# Shaping a minibinder against a PIN domain

The binder covers a surface formed mainly by the target's C-terminal helix, the loops flanking it and the start of a helix nearer the N-terminus. The target is a PIN domain-containing protein from unclassified Candidatus Omnitrophota, and the 81-residue minibinder meets it with strands and connecting loops.

Target sequence: MRKLFIDINMILDVALARESHLKSSQKILSHIETKKAVGYISAISCATIYYFIQKEGSHRKALSYIRDLLELLSVVEVNKKTFERAFELEAKDFEDNIQMACAEVCQADYIITRDPVDYKNSPIPAMSPAEYLATLIV

Starting binder: MFVLEARILSRDPDEREELARLLREVRPGEGWVERLRALFEPRGYEVSAFYDEDERTQYAAIQRRDDGEVVMVVRRSARRR

Predicted structure:
Amino acid sequence: MRKLFIDINMILDVALARESHLKSSQKILSHIETKKAVGYISAISCATIYYFIQKEGSHRKALSYIRDLLELLSVVEVNKKTFERAFELEAKDFEDNIQMACAEVCQADYIITRDPVDYKNSPIPAMSPAEYLATLIV
Amino acid sequence: MFVLEARILSRDPDEREELARLLREVRPGEGWVERLRALFEPRGYEVSAFYDEDERTQYAAIQRRDDGEVVMVVRRSARRR
Repeated sequence: MRKLFIDINMILDVALARESHLKSSQKILSHIETKKAVGYISAISCATIYYFIQKEGSHRKALSYIRDLLELLSVVEVNKKTFERAFELEAKDFEDNIQMACAEVCQADYIITRDPVDYKNSPIPAMSPAEYLATLIV
Repeated sequence: MFVLEARILSRDPDEREELARLLREVRPGEGWVERLRALFEPRGYEVSAFYDEDERTQYAAIQRRDDGEVVMVVRRSARRR
């Protein structure tokens, strides 16, 4: 069973109904829900997701979403070693380096992200949601 | 003007080189998926097509016939200058 590390922006696209990647991202989460893949998210991403959902909705909606997310995805622990690894990685944003480091920790097969070009130097290969869905049509 | 963009998923260096080499022979114009089939299927692959509604883009997946693994994903995109 494939291990997928889910970039925070894929989750935000679904949570906030951001049209550019919504349908493909929803299909991947459904694939995880039906146990056809294992999904991972970083512990740091959970706090950021809460912030954006409560800002556009409410505290109650944000908590409900986080609970549902934690039922669906496994959380990757973040500690000092995670940050030390992130300093060694070559993404444009340091937050993307943290995503890469987390994907290594959970031994993900792929990082799923709206912008795989930002992960071109990642030790864990990255795909867009559409690219990942293309691997399933066989 | 169109180009073919690929993500090669094979972990075998020799297969990765061969996939890249074969892909360069495929013209990106109309009928590009059929040209992929013609080139890859005799060599032990299967080619499937998928349209992504979000990106409004057709993808092709190249799968190794003997074990069913997808080894490459290809899309056609407009070239920017």

All structures and outcomes here come from computational prediction rather than measurement. Each round makes substitutions in the incumbent, the best binder so far.

## Round 1: Arg7→Leu/Phe50→Tyr

Q: Is predicted binding tighter or looser after Arg7→Leu/Phe50→Tyr?

A: Tighter, and both substitutions carry forward. On strand 1, Leu7 still touches target Met127 and Glu131, but gives up arginine's salt bridge to Glu131, hydrogen bond to the Ala126 backbone and contact with Pro116. On strand 2, Tyr50 keeps phenylalanine's place against target Leu133, Ala134 and Ile137. These contacts do not explain the gain.

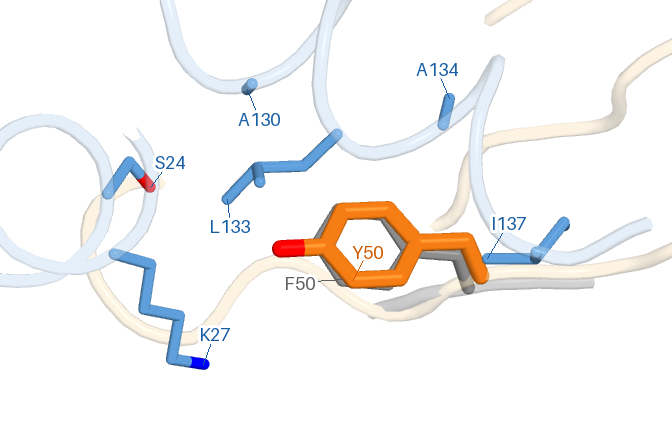
Phe50→Tyr, with the old side chain gray, the new one orange, and target residues including Leu133, Ala134 and Ile137 blue. The close-ups each come from a single predicted structure, whose polar contacts are dashed; the text follows the consensus of the predictions, so the two can differ.

## Round 2: Arg11→Tyr/Asp52→Leu

Q: Would the Arg11→Tyr/Asp52→Leu variant be preferred over the incumbent?

A: No, the incumbent is predicted to bind far better. Its loop residue Arg11 grazes target Asp109 and Pro125, while Asp52 on strand 2 hydrogen-bonds to target Ser24 and touches Ala130. The variant cannot be placed reliably. Leucine cannot make that hydrogen bond, but either substitution could be responsible.

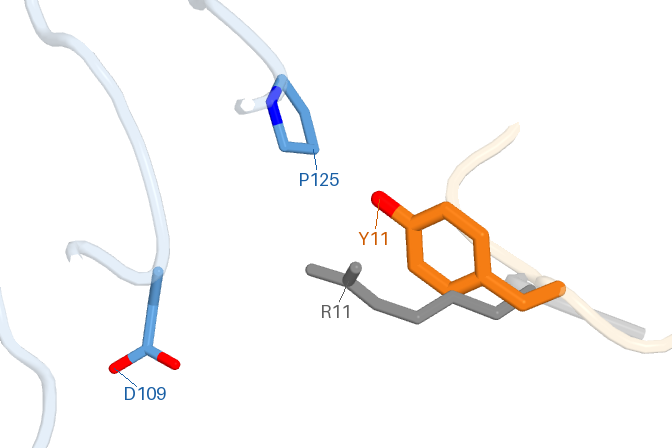
Arg11→Tyr, overlaid on the earlier design's pose, near target Asp109 and Pro125.

## Round 3: Ser48→Gly/Gln63→Met

Q: After Ser48→Gly/Gln63→Met, does the binder hold the target more or less avidly?

A: More avidly, by prediction, making this the new incumbent. Position 48 on strand 2 only skims target Ile137 and Val138, before and after. On strand 3, Met63 rests against target Val138 as glutamine did. A nonpolar side chain may suit that valine better, though neither substitution is tested alone.

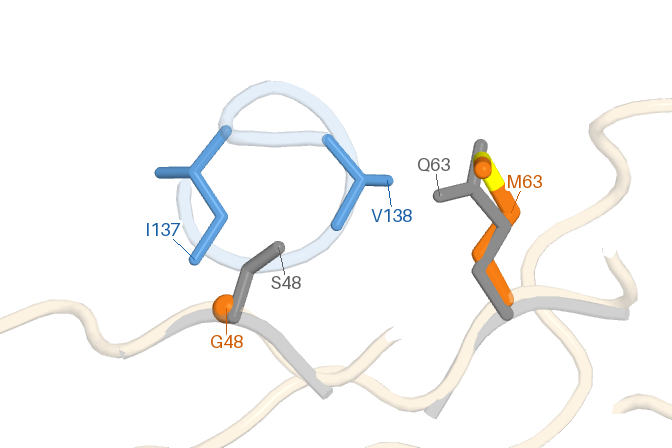
Gln63→Met and Ser48→Gly beside target Ile137 and Val138.

## Round 4: Tyr50→Ile

Q: Tighter or looser binding after Tyr50→Ile?

A: Far looser, as modelled, so Tyr50 stays. Its ring lies across target Ala130, Leu133, Ala134 and Ile137, whereas the variant has no dependable binding arrangement. A shorter, β-branched side chain probably cannot cover this patch as a flat ring does.

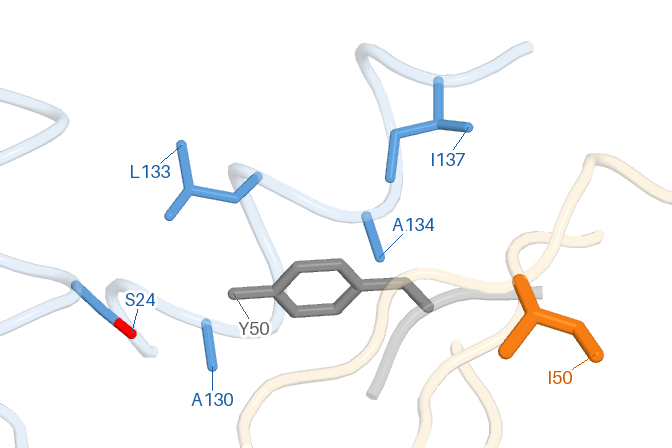
Tyr50→Ile with target Ala130, Leu133, Ala134 and Ile137.

## Round 5: Tyr59→Phe/Val73→Ala

Q: Would Tyr59→Phe/Val73→Ala be preferred for engaging the target?

A: No, the incumbent's predicted binding is far stronger. Position 59 on strand 3 loses its hydroxyl and its contact with target Ala134, keeping Ala130 and Glu131. Position 73 on strand 4 shrinks but still touches target Glu131. Among other shifts, binder Glu53 loses its salt bridge to target Lys23. Thinner coverage of the helix may be the cause.

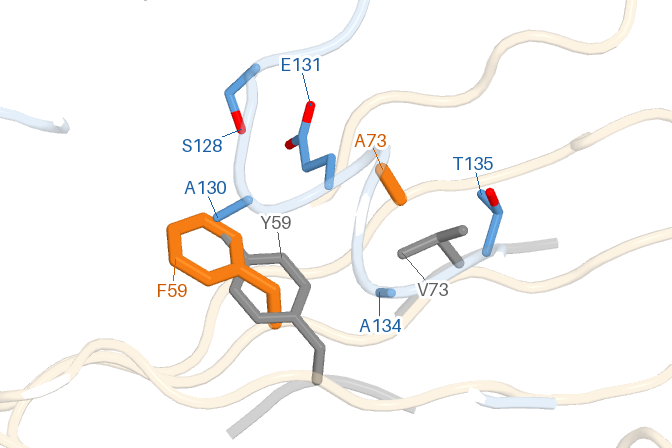
Tyr59→Phe and Val73→Ala with target Ala130, Glu131 and Ala134.

## Round 6: Glu55→Met

Q: After Glu55→Met, is binding more or less avid?

A: Less avid in the prediction, so the incumbent stands. Loop residue Glu55 brushes target His21, Ser128 and Ala130; methionine brushes Ser20 and His21. It plausibly finds too little nonpolar surface to bury itself against at this polar edge.

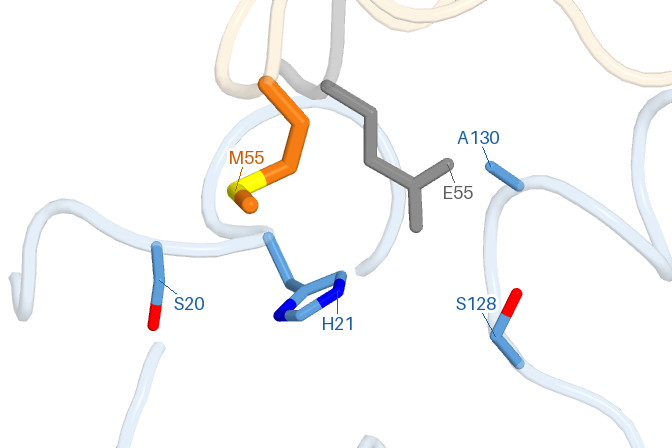
Glu55→Met near target Ser20, His21, Ser128 and Ala130.

## Round 7: Glu55→Gln

Q: Does Glu55→Gln tighten or loosen binding?

A: Neither, really: predicted binding is about the same, and Glu55 stays. Glutamine replaces glancing contacts with a hydrogen bond to the target's Ser20 backbone. Taken with methionine's result, this suggests that polarity matters more here than charge.

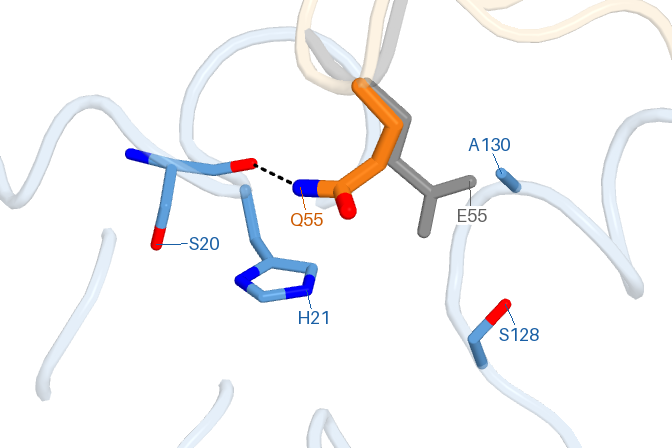
Glu55→Gln near target Ser20, His21, Ser128 and Ala130.

## Round 8: Met63→Pro/Val70→Asn

Q: Would the Met63→Pro/Val70→Asn variant be chosen over the incumbent?

A: No, the incumbent is expected to bind better. Pro63 still touches target Val138, and loop residue Asn70 keeps valine's contact with target Thr135 while adding a hydrogen bond to its backbone. Proline may distort strand 3, or burying asparagine may cost more than its bond repays.

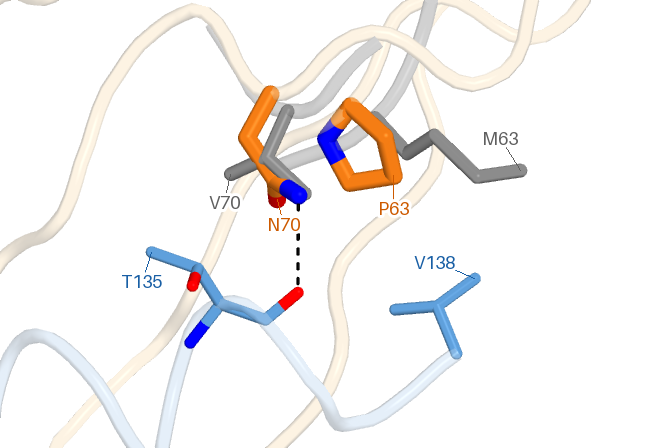
Val70→Asn and Met63→Pro with target Thr135 and Val138.

## Round 9: Leu7→Phe

Q: With Leu7→Phe, does the binder bind more or less avidly?

A: Far less avidly, as computed, and the substitution is dropped. Leucine leans on target Met127, while phenylalanine meets Pro125 instead. The rigid ring may not fit where leucine does.

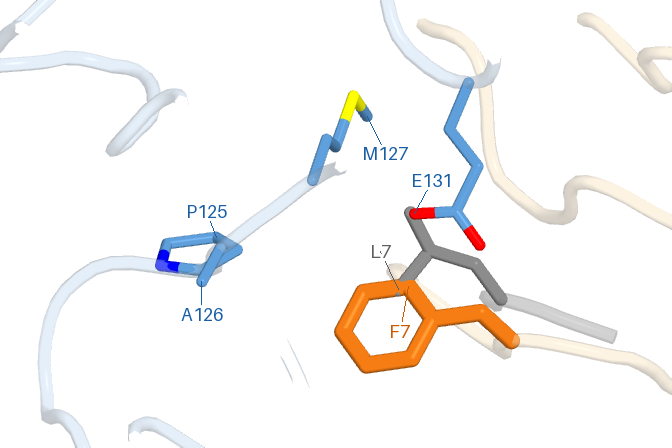
Leu7→Phe with target Pro125, Ala126, Met127 and Glu131.

## Round 10: Leu7→Ile/Leu9→Ile

Q: Tighter or looser after Leu7→Ile/Leu9→Ile?

A: Looser, by prediction, so the incumbent is unchanged. Both positions keep touching target Met127; Ile7 adds target Glu131, and loop residue Ile9 adds target Tyr110. The contacts leave the decline unexplained.

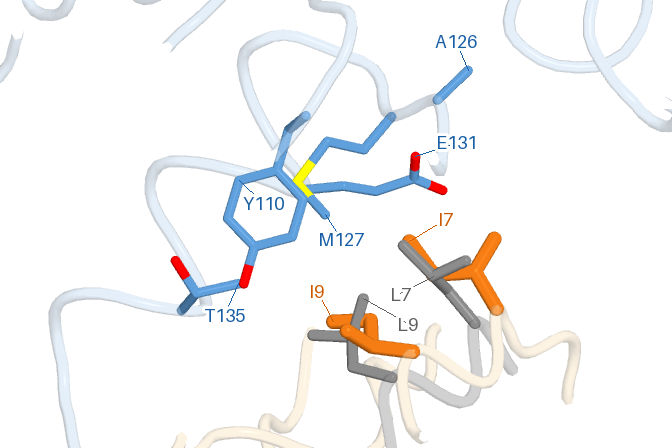
Leu9→Ile and Leu7→Ile with target Tyr110, Met127 and Glu131.

## Round 11: Asp52→Phe/Tyr59→Arg

Q: Would Asp52→Phe/Tyr59→Arg be favored over the incumbent?

A: No, its predicted binding is far worse. In the incumbent, Asp52 hydrogen-bonds to target Ser24, and Tyr59 covers target Ala130, Glu131 and Ala134. The variant's placement is uncertain. Bulk at 52, or a charge facing the alanines at 59, could disrupt the fit.

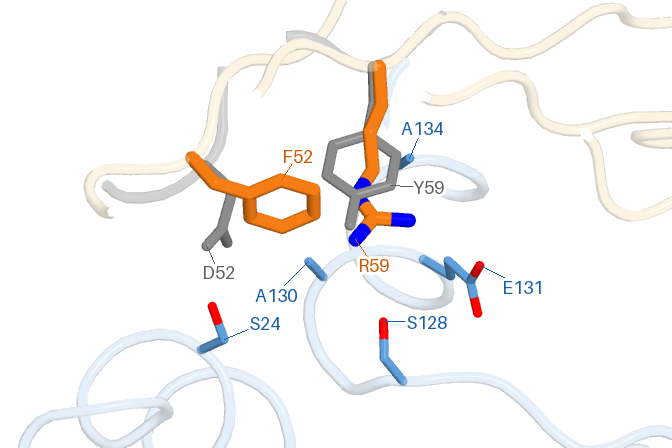
Asp52→Phe and Tyr59→Arg, overlaid on the earlier design's pose, with target Ser24, Ala130, Glu131 and Ala134.

## Round 12: Leu7→Arg

Q: After Leu7→Arg, is the target bound more or less avidly?

A: Far more avidly in the model, and this becomes the incumbent. Position 7 trades contact with target Met127 for its original Glu131 salt bridge, Ala126 backbone hydrogen bond and Pro116 contact. Binder Arg11, Ala49 and Tyr50 gain hydrogen bonds to target Ser122, Ala134 and Lys27, respectively, although Asp52 loses its bond to target Ser24.

Arginine's reach and charge probably suit this site better than the nonpolar alternatives. In hindsight, round 1 likely gains through Tyr50 and despite Leu7.

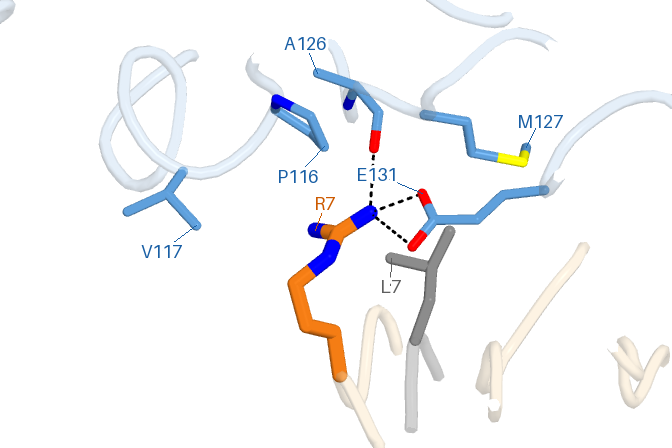
Leu7→Arg with target Pro116, Ala126, Met127 and Glu131.

## Round 13: Ala61→Ser/Glu69→Asp

Q: Is binding tighter or looser with Ala61→Ser/Glu69→Asp?

A: Far looser, as predicted by the model, and neither is kept. On strand 3, Ala61 nestles against target Ala134 and Thr135; serine instead hydrogen-bonds to the target's Ile137 backbone. Loop position 69 loses its faint contact with target Tyr110. Binder Arg7, Arg11 and Ala49 all lose hydrogen bonds to the target backbone, suggesting that the sheet shifts.

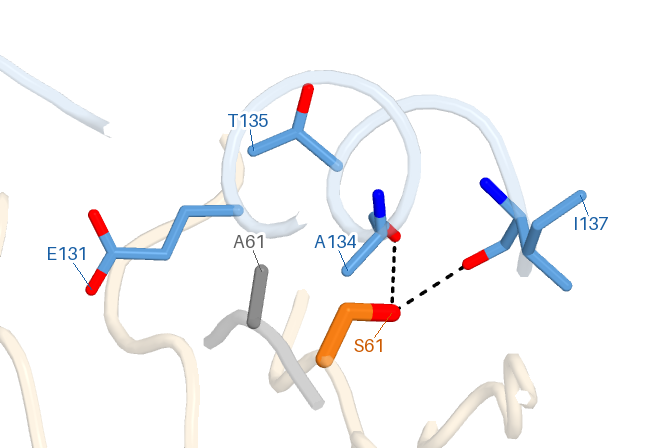
Ala61→Ser with target Ala134, Thr135 and Ile137.

## Round 14: Ala49→Lys

Q: Would the Ala49→Lys variant be preferred?

A: No, the incumbent is predicted to bind far better. Ala49 on strand 2 shares a backbone-to-backbone hydrogen bond with target Ala134. Lysine loses it and merely grazes target Ile137, while binder Tyr50 lets go of target Lys27. The long, charged side chain may unseat the strand.

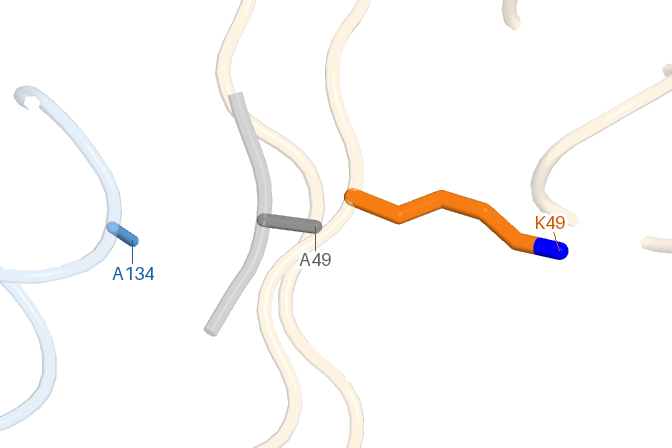
Ala49→Lys beside target Ala134.

## Round 15: Ala60→Val

Q: Does Ala60→Val make binding more or less avid?

A: Apparently neither; computed binding looks unchanged, and Ala60 stays. Either residue on strand 3 scarcely reaches target Ala134. Binder Ala49 and Tyr50 gain contacts with target Ile137 without evident benefit.

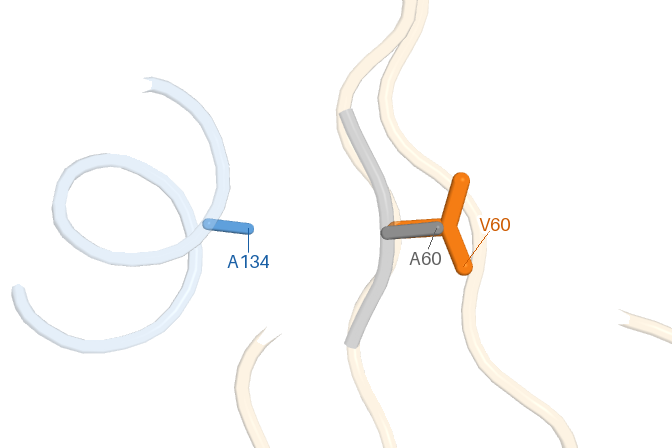
Ala60→Val near target Ala134.

## Round 16: Glu53→Ile/Glu69→Asp

Q: Tighter or looser binding after Glu53→Ile/Glu69→Asp?

A: About the same in the prediction, so the incumbent remains. Loop residue 53 loses its salt bridge to target Lys23 but still lies against it, and position 69 stays marginally in touch with target Tyr110. That salt bridge seems dispensable. Tolerance of Asp69 here also points to Ser61 as the likelier problem in round 13.

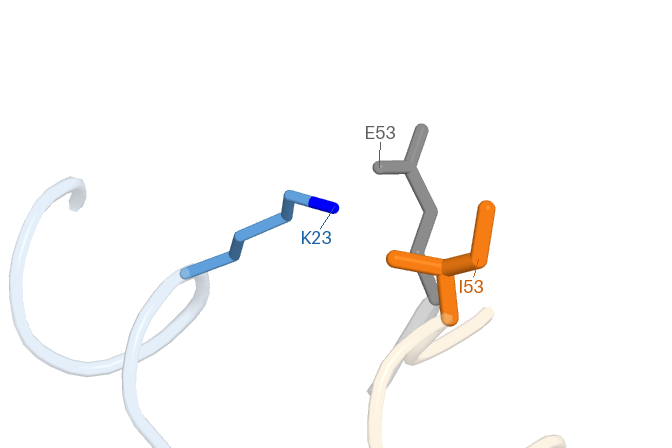
Glu53→Ile beside target Lys23.

## Ser48→Gly/Phe50→Tyr/Gln63→Met

The best design overall is the incumbent from round 12. With Arg7 restored, it differs from the start by these three substitutions. It is predicted to bind far better than the start, through a confidently modelled interface.

Final binder: MFVLEARILSRDPDEREELARLLREVRPGEGWVERLRALFEPRGYEVGAYYDEDERTQYAAIMRRDDGEVVMVVRRSARRR

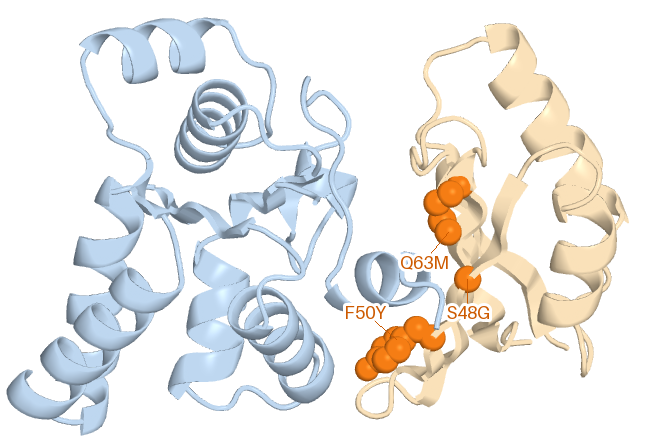
The final complex, with the target pale blue, the binder pale orange and side chains that differ from the start as orange spheres.

## What this target wants

The predictions favor arginine at binder position 7, reaching target Glu131 and the Ala126 backbone, and an aromatic ring at 50, probably best as tyrosine, covering the C-terminal helix and hydrogen-bonding to target Lys27. They also favor alanine at 49, where the two backbones meet.

Paired substitutions give less certain support for keeping binder Tyr59, a small Ala61, Val70 and Val73 against the helix, Leu9 and Asp52 beside them, and Gly48 with Met63 near the target's tail. Binder positions 53, 60 and 69 appear to tolerate the changes tried, while 55 seems best kept polar.

The predictions disfavor nonpolar replacements at 7, isoleucine at 50, lysine at 49 and, less certainly, bulky nonpolar residues at 52 or proline in strand 3. They reward preserving the sheet's close fit over adding an isolated hydrogen bond.